Target, a cyclase from Actinomycetes: MIIARMAPADEHEVAAIFGSYDQTSMPHEIGVRSRSLFRFHELYVHLIEFDRPGPEAMKIAQSLPDFRRISEELRPYITAYDPNWQSPRDAMAQRFYHWTAAPEGVARPQAGGRR

Starting nanobody: QVQLVESGGGLVQPGGSLRLSCAASGFDPSESVDSAMGWFRQAPGQGLEAVAAQWYFFPFTYYADSVKGRFTISRDNSKNTLYLQMNSLRAEDTAVYYCAATNDGEVRSPESYDYWGQGTLVTVSS

Here is the predicted structure of the unmutated complex.
């Protein structure tokens, strides 16, 4: 999850940029399962879920020409949240809790124990 | 075999402009998602100062507070060339300017950059 700054007026343009690339084969090639963009005032939040570990997905992405173009197209609209940032990793939110529901149709557990 | 060659330095009056170029060869940014290029400068008797930097795969750009609003970093990927447009130059901008590249660095730390150019002198004098 990436946290940055974006002017509220720019949300349509940023969504259009991602939308044009999300209609190509690139998200599938990288393994993007979903992308959500959120804005709260000038706060920009980008939630990406991959079907593989993030480092593996990013290694694939860095070899794709369109991935570099997205970064260039976004550059006028997205700025760092923390003015003291030193790397892109400083824009990544830290997950401190995670829970998922069990899928429907989970196999019946084997009965054990006796009175 | 990475080579970085700066050009565009020279003598300019206060308030003037210069555009520095850095021709890169042999540098492959696709080796790491953290690949970046940047400009550093060193005034006489001073240490290196990070001026501006840009990642290849993230839309973030770094500028030192002393140059924000006056300097613009940009890149032409088809020519493998990094630029620094310097406007509203001041005497304190006088320095040797270095282009640098990294596959795995933090952009403010000169120790994080693997490849360096030879530098180009910028003198701002009235």
């Amino acid at each position: 999850m990436i946290i940055a700054r974006m002017a509220p007026a720019d949300e349509h343009e940023v969504a259009a940029i991602f939308g044009s690339y999300d209609q190509t084969s690139m998200p599938h090639e990288i393994g993007v399962r979903s992308r959500s963009l959120f804005r709260f005032h000038e706060l920009y939040v980008h939630l990406i879920e991959f079907d593989r570990p993030g480092p593996e997905a990013m290694k694939i992405a860095q070899s794709l020409p369109d991935f570099r173009r997205i970064s260039e197209e976004l550059r006028p609209y997205i700025t760092a949240y923390d003015p003291n940032w030193q790397s892109p990793r400083d824009a990544m939110a830290q997950r401190f809790y995670h829970w998922t529901a069990a899928p429907e149709g989970v196999a019946r557990p084997q009965a054990g124990g006796r009175r | 075999q990475v080579q970085l060659v700066e050009s565009g330095g020279g003598l300019v009056q206060p308030g003037g402009s210069l555009r520095l170029s850095c021709a890169a060869s042999g540098f492959d940014p696709s080796e790491s998602v953290d690949s970046a290029m940047g400009w550093f400068r060193q005034a006489p008797g001073q240490g290196l100062e990070a001026v501006a930097a840009q990642w290849y795969f993230f839309p973030f750009t770094y500028y030192a507070d002393s140059v924000k609003g006056r300097f613009t970093i940009s890149r032409d990927n088809s020519k493998n060339t990094l630029y620094l447009q310097m406007n509203s130059l001041r005497a304190e901008d006088t320095a040797v300017y270095y282009c640098a590249a990294t596959n795995d660095g933090e952009v403010r730390s000169p120790e994080s950059y693997d490849y360096w150019g030879q530098g180009t002198l910028v003198t701002v004098s009235s």

The site combines a helical stretch of the target, including Gln62, Arg68, Ser71 and Arg75, with a loop region running from Ile78 through Trp85 toward Pro88. The nanobody's CDR1 lies by target Gln62, CDR2 spans helix and loop, and CDR3 runs beside target Gln86. Numbering is sequential along each chain and follows no antibody scheme. All structures and binding effects here come from computational prediction, with no laboratory measurement behind them. Each design is compared with the baseline, the best one so far.

The first design has glutamine in place of Val33 in CDR1. For this swap, predicted binding is steady. Valine rests against target Met58, whereas glutamine leans on target Gln62, and both hydrogen-bond to Gln62 through their backbone. Binder Arg108 also loses a hydrogen bond to the backbone of target Pro83. The changes seem to balance, and the baseline keeps valine.

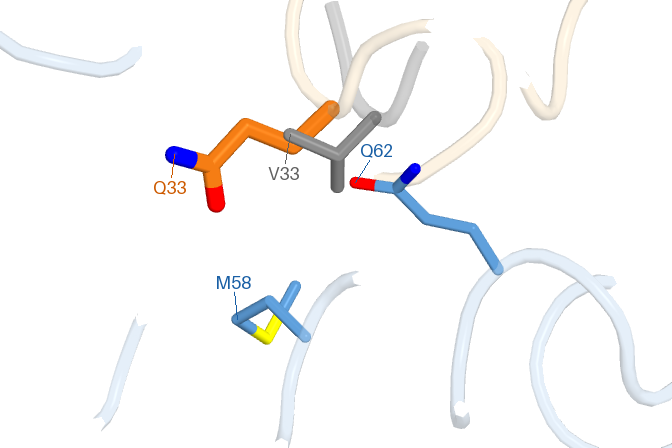
Glutamine in place of Val33, with the old side chain in gray, the new one in orange, and target Met58 and Gln62 in blue. Each close-up shows one of several predicted models, with close polar atoms joined by dashes; the text goes by what most predictions agree on, which may be fewer bonds.

Next come aspartate in place of Pro59 in CDR2 and tryptophan in place of Arg108 in CDR3. Due to these swaps, the modelled interaction is severely undermined. In the baseline, the proline sits against target Ser71, Leu74, Arg75 and Ile78, while the arginine hydrogen-bonds to the target's backbone at Pro83 and Trp85. The variant cannot be placed reliably, and either swap could be responsible. Neither is kept.

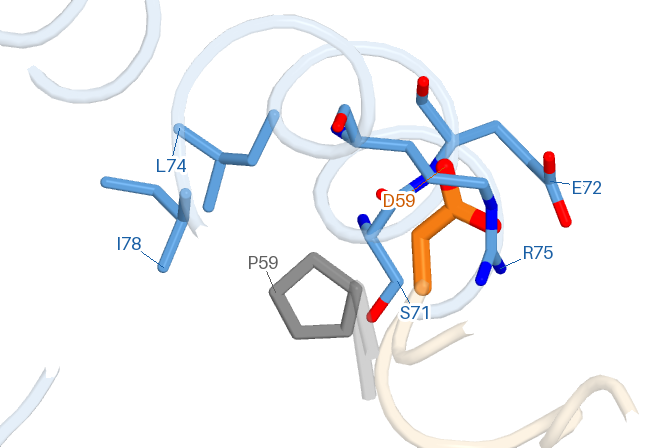
Aspartate in place of Pro59, laid onto the baseline's pose beside target Ser71, Glu72, Leu74, Arg75 and Ile78.

The variant with aspartate in place of Phe60 is one to drop, predicted to bind far worse. This CDR2 ring nestles among target Ala4, Ile78, Thr79, Ala80, Trp85 and Ala91, a largely nonpolar pocket. No dependable pose emerges for the variant, but a short carboxylate would probably leave the pocket unfilled and give up its water for little return.

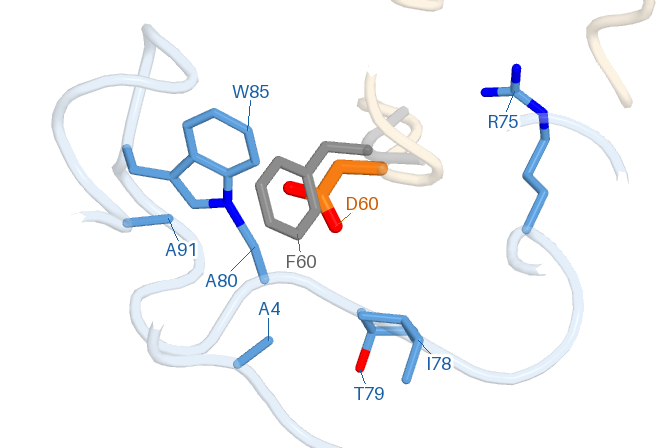
Aspartate in place of Phe60, among target Ala4, Ile78, Thr79, Ala80, Trp85 and Ala91.

For aspartate in place of Pro59 alone, predicted binding is much lower. The pose is again uncertain, so this swap is damaging even with binder Arg108 intact. Proline restricts the loop's backbone and offers a nonpolar ring to target Leu74 and Ile78. Aspartate does neither, which plausibly outweighs any attraction to target Arg75. Proline stays.

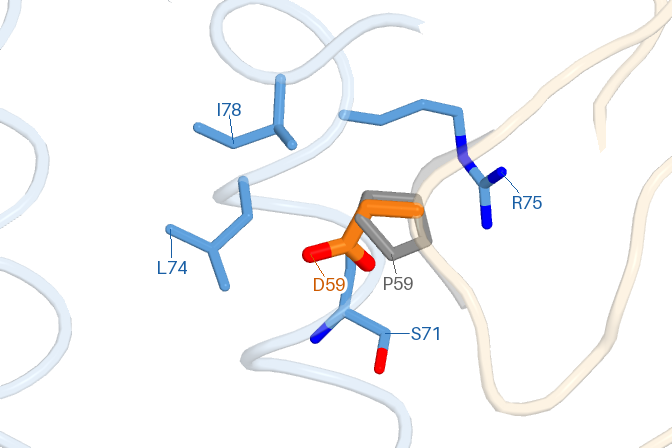
Aspartate in place of Pro59, with target Ser71, Leu74, Arg75 and Ile78.

Now take methionine in place of Phe57 together with alanine in place of Pro59. Due to this pair, the predicted interaction is undermined. The baseline's phenylalanine lies against target Gln62, Phe67 and Arg68, but the variant has no trustworthy pose to compare. Exchanging two rings for a flexible chain and a methyl group may loosen CDR2, though the effects cannot be separated. The baseline stands.

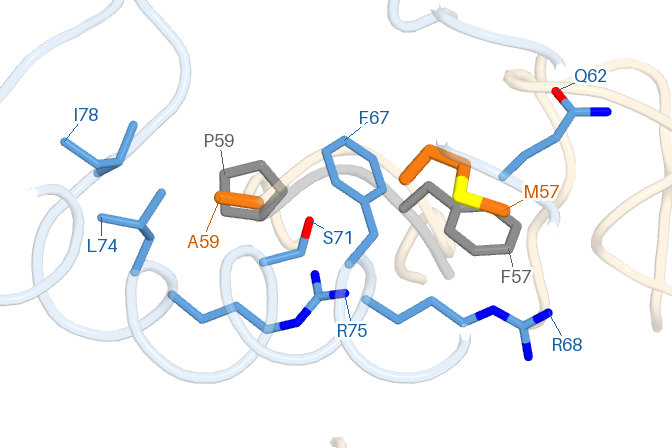
Methionine in place of Phe57 and alanine in place of Pro59, with target Gln62, Phe67, Arg68, Leu74 and Ile78.

The variant with histidine in place of Phe57 is a keeper, expected to bind better. Histidine preserves the packing against target Gln62, Phe67 and Arg68 and the bond from its own backbone to target Ser71. It also adds a hydrogen bond to the backbone of target Gln62. A flat ring with polar nitrogens seems to suit this partly polar surface.

Elsewhere, binder Pro29 meets target Arg68, while the binder's Val33, Pro59 and Arg108 lose their respective contacts with target Met58, Arg75 and Pro83. His57 joins the baseline.

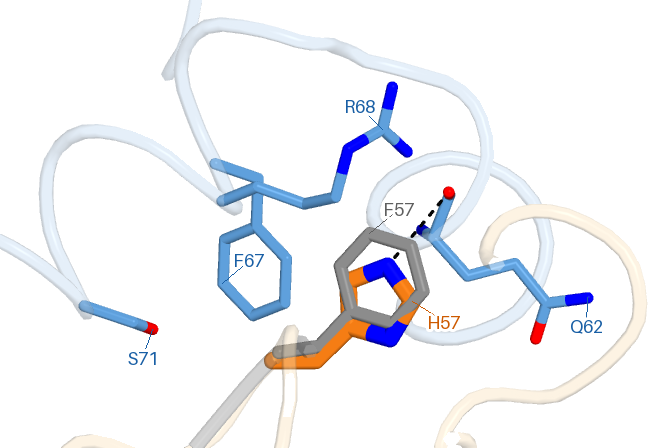
Histidine in place of Phe57, with target Gln62, Phe67, Arg68 and Ser71.

For tyrosine in place of Ser30 combined with alanine in place of Phe60, computed binding is much lower. The serine, in CDR1, normally bonds through its backbone to target Gln62, and alanine would leave most of the phenylalanine's pocket empty. With two swaps and no reliable pose, the loss cannot be assigned to one. Both are discarded.

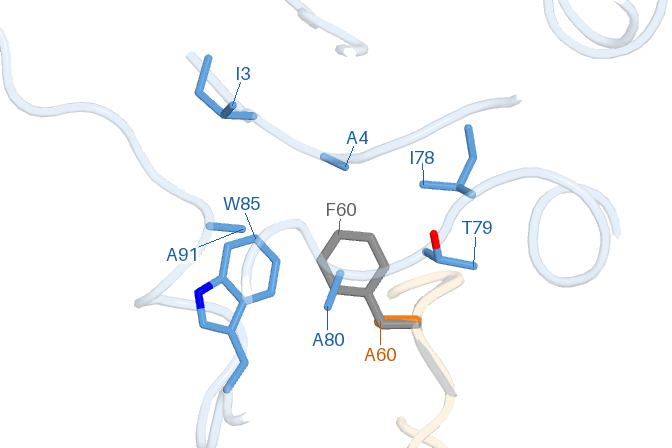
Alanine in place of Phe60, laid onto the baseline's pose among target Ala4, Ile78, Ala80, Trp85 and Ala91.

Another design puts lysine in place of Phe60 and isoleucine in place of Gly105. Due to these swaps, the modelled interaction is greatly weakened, and no convincing pose remains. Lysine would bring charge into the nonpolar pocket. The glycine, in CDR3, only grazes target Gln86, Ser87 and Pro88, where a branched side chain might crowd the interface or strain the loop. Either could matter, and neither goes forward.

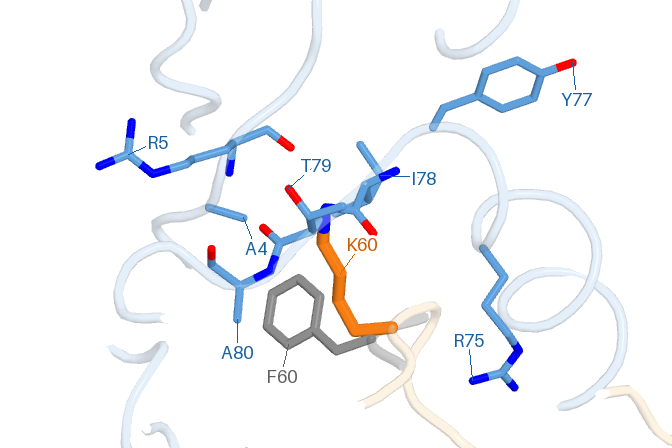
Lysine in place of Phe60, laid onto the baseline's pose near target Ala4, Arg75, Ile78, Thr79 and Ala80.

The variant with phenylalanine in place of Ser30 is dropped, with far worse predicted binding. Serine's bond to target Gln62 uses only the binder's backbone, and the variant's placement is uncertain, so the contacts do not explain the loss. Perhaps a bulky ring disturbs the shape of CDR1. If so, the earlier tyrosine may have done harm too.

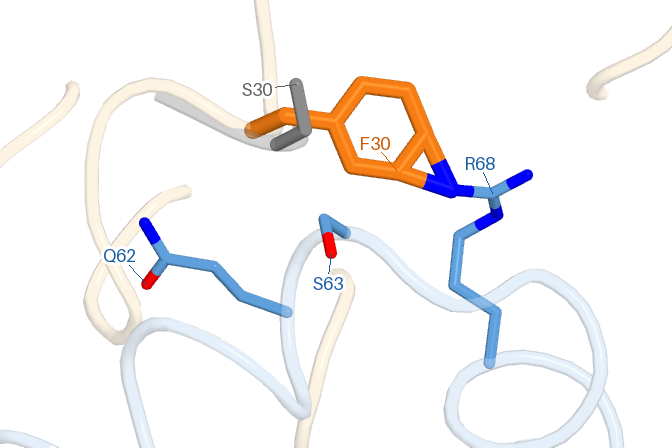
Phenylalanine in place of Ser30, with target Gln62, Ser63 and Arg68.

For threonine in place of Ser32, expected binding is about the same. Both small CDR1 residues merely brush target Gln62, so there appears to be room for the extra methyl group. The backbone of binder Glu31 gains a bond to that glutamine and binder Val33 returns to target Met58, without a clear benefit. The baseline retains serine.

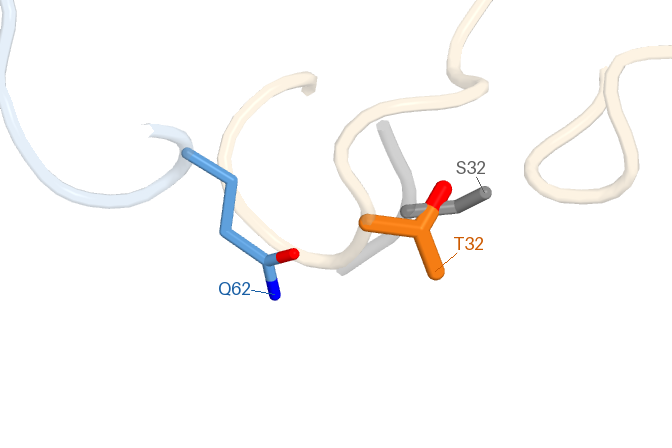
Threonine in place of Ser32, beside target Gln62.

With arginine in place of Asn103 in CDR3, the predicted interaction is reinforced. Neither residue makes a lasting contact with the target. The backbone of binder Glu31 gains a bond to target Gln62, but that also happens in the preceding design to no advantage. The contacts therefore leave this gain unexplained, although an indirect effect on loop shape is possible. Arg103 is carried forward with His57.

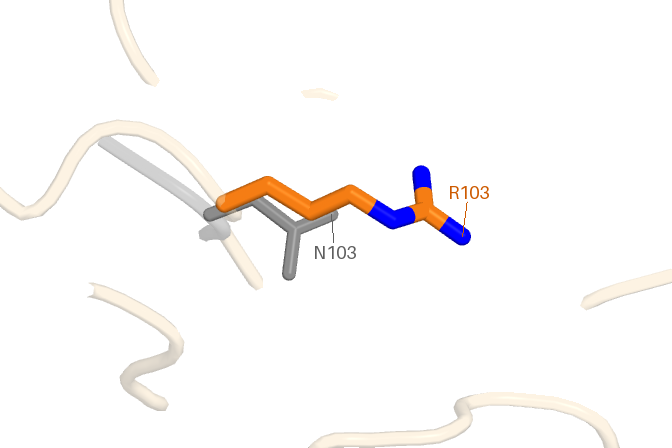
Arginine in place of Asn103, with no target residue near enough to draw.

The variant with alanine in place of Tyr56 and threonine in place of Phe58 is set aside, modelled as binding far worse. In the baseline, the tyrosine lies against target Arg68. The phenylalanine covers target Pro88 while its backbone bonds to target Ser71 and Arg75. The variant has no credible pose, probably because CDR2 loses too much packing, but each ring's share is unknown.

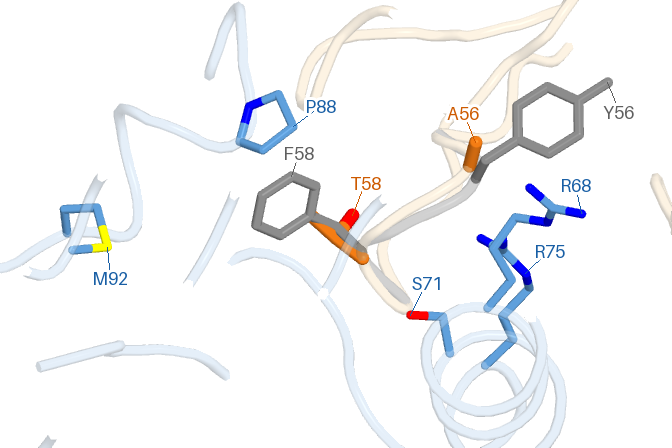
Alanine in place of Tyr56 and threonine in place of Phe58, with target Arg68, Ser71, Arg75, Pro88 and Met92.

For tyrosine in place of Phe58, predicted binding holds steady. The ring still meets target Pro88, and the backbone bonds to target Ser71 and Arg75 persist. The added hydroxyl appears to be tolerated without contributing, so phenylalanine remains.

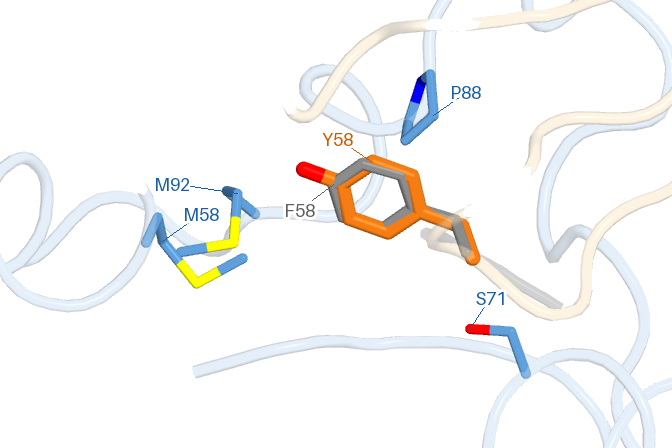
Tyrosine in place of Phe58, with target Met58, Ser71, Pro88 and Met92.

Consider leucine in place of Trp55 in CDR2, along with glutamate in place of Asp104 in CDR3. Due to these swaps, the computed interaction is strongly reinforced. Tryptophan spreads across target residues Trp85 to Pro88. Leucine touches just the two ends of that stretch and keeps the backbone bond to target Arg75. Glutamate, like aspartate, hardly reaches target Arg89.

Around them, binder Tyr62 and Val107 now press against target Trp85, and the valine's backbone gains a bond to target Gln86. Binder Pro59 and Phe60 lose touch with target Ser71 and Ile78, respectively. The smaller leucine may let its neighbours close around the target's loop, but neither swap is tested alone. Both enter the baseline.

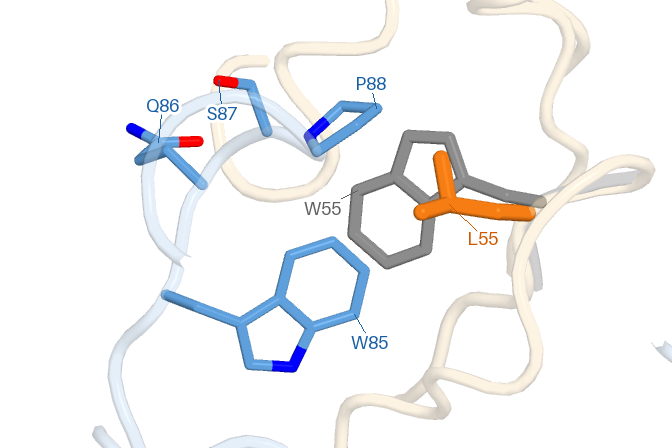
Leucine in place of Trp55, with target Trp85, Gln86, Ser87 and Pro88.

The variant with threonine in place of Val107 is one to drop, predicted to bind worse. Threonine keeps the contact with target Trp85 and the backbone pairing with target Gln86, and its hydroxyl bonds to that glutamine's backbone. However, it no longer packs against the glutamine, whose side chain also loses bonds to the binder's backbone at positions 107 and 108. The new hydrogen bond apparently fails to repay these losses.

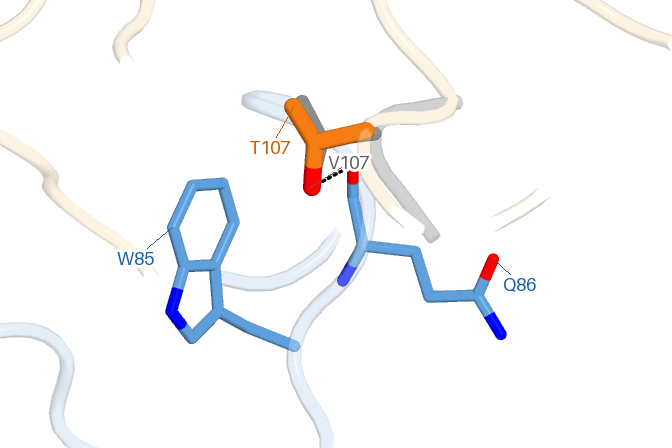
Threonine in place of Val107, with target Trp85 and Gln86.

For leucine in place of Arg108, modelled binding is much lower. Leucine still lies against target Asn84 and Gln86, but it cannot make arginine's hydrogen bonds to the backbone of target Asn84 and Trp85. Binder Val107 also loses a bond to target Gln86. This edge of the target's loop seems to need a hydrogen-bond donor as well as packing, and arginine stays.

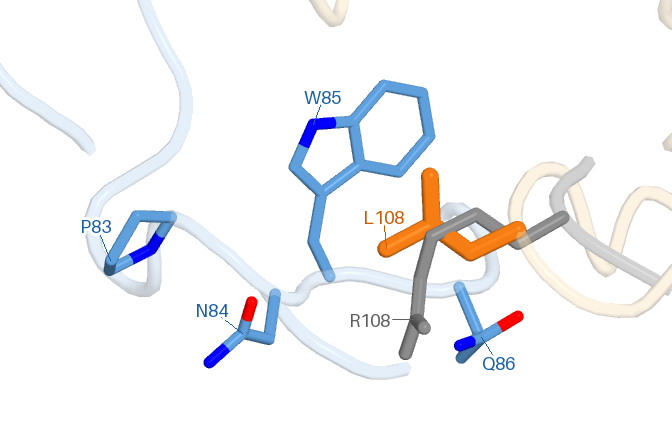
Leucine in place of Arg108, with target Pro83, Asn84, Trp85 and Gln86.

The best design overall carries Leu55, His57, Arg103 and Glu104. Its interface is modelled with confidence, and it is predicted to bind far better than the starting nanobody.

Its sequence: QVQLVESGGGLVQPGGSLRLSCAASGFDPSESVDSAMGWFRQAPGQGLEAVAAQLYHFPFTYYADSVKGRFTISRDNSKNTLYLQMNSLRAEDTAVYYCAATREGEVRSPESYDYWGQGTLVTVSS

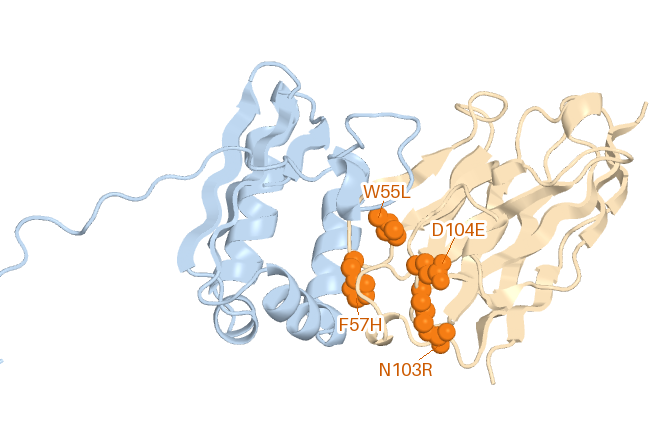
The whole final complex, with the target in pale blue, the binder in pale orange and the side chains that differ from the start as orange spheres.

Against this target, the predictions favor an interface centred on CDR2. The binder's Phe60 fills the nonpolar pocket by target Ala80 and Trp85, its Pro59 sits against target Leu74 and Ile78, and phenylalanine or tyrosine at its position 58 covers target Pro88. Histidine is preferred to phenylalanine at binder position 57, although its added hydrogen bond is absent from the final model.

Along the target's loop, the predictions favor nonpolar valine at binder position 107 and hydrogen-bonding arginine at 108. The binder's Leu55 and Glu104 are supported as a pair, and its Arg103 helps without any steady contact. On the binder, the swaps to avoid are aspartate at 59 or 60, a bulky ring at 30, removal of both rings at 56 and 58, threonine at 107 and a purely nonpolar side chain at 108.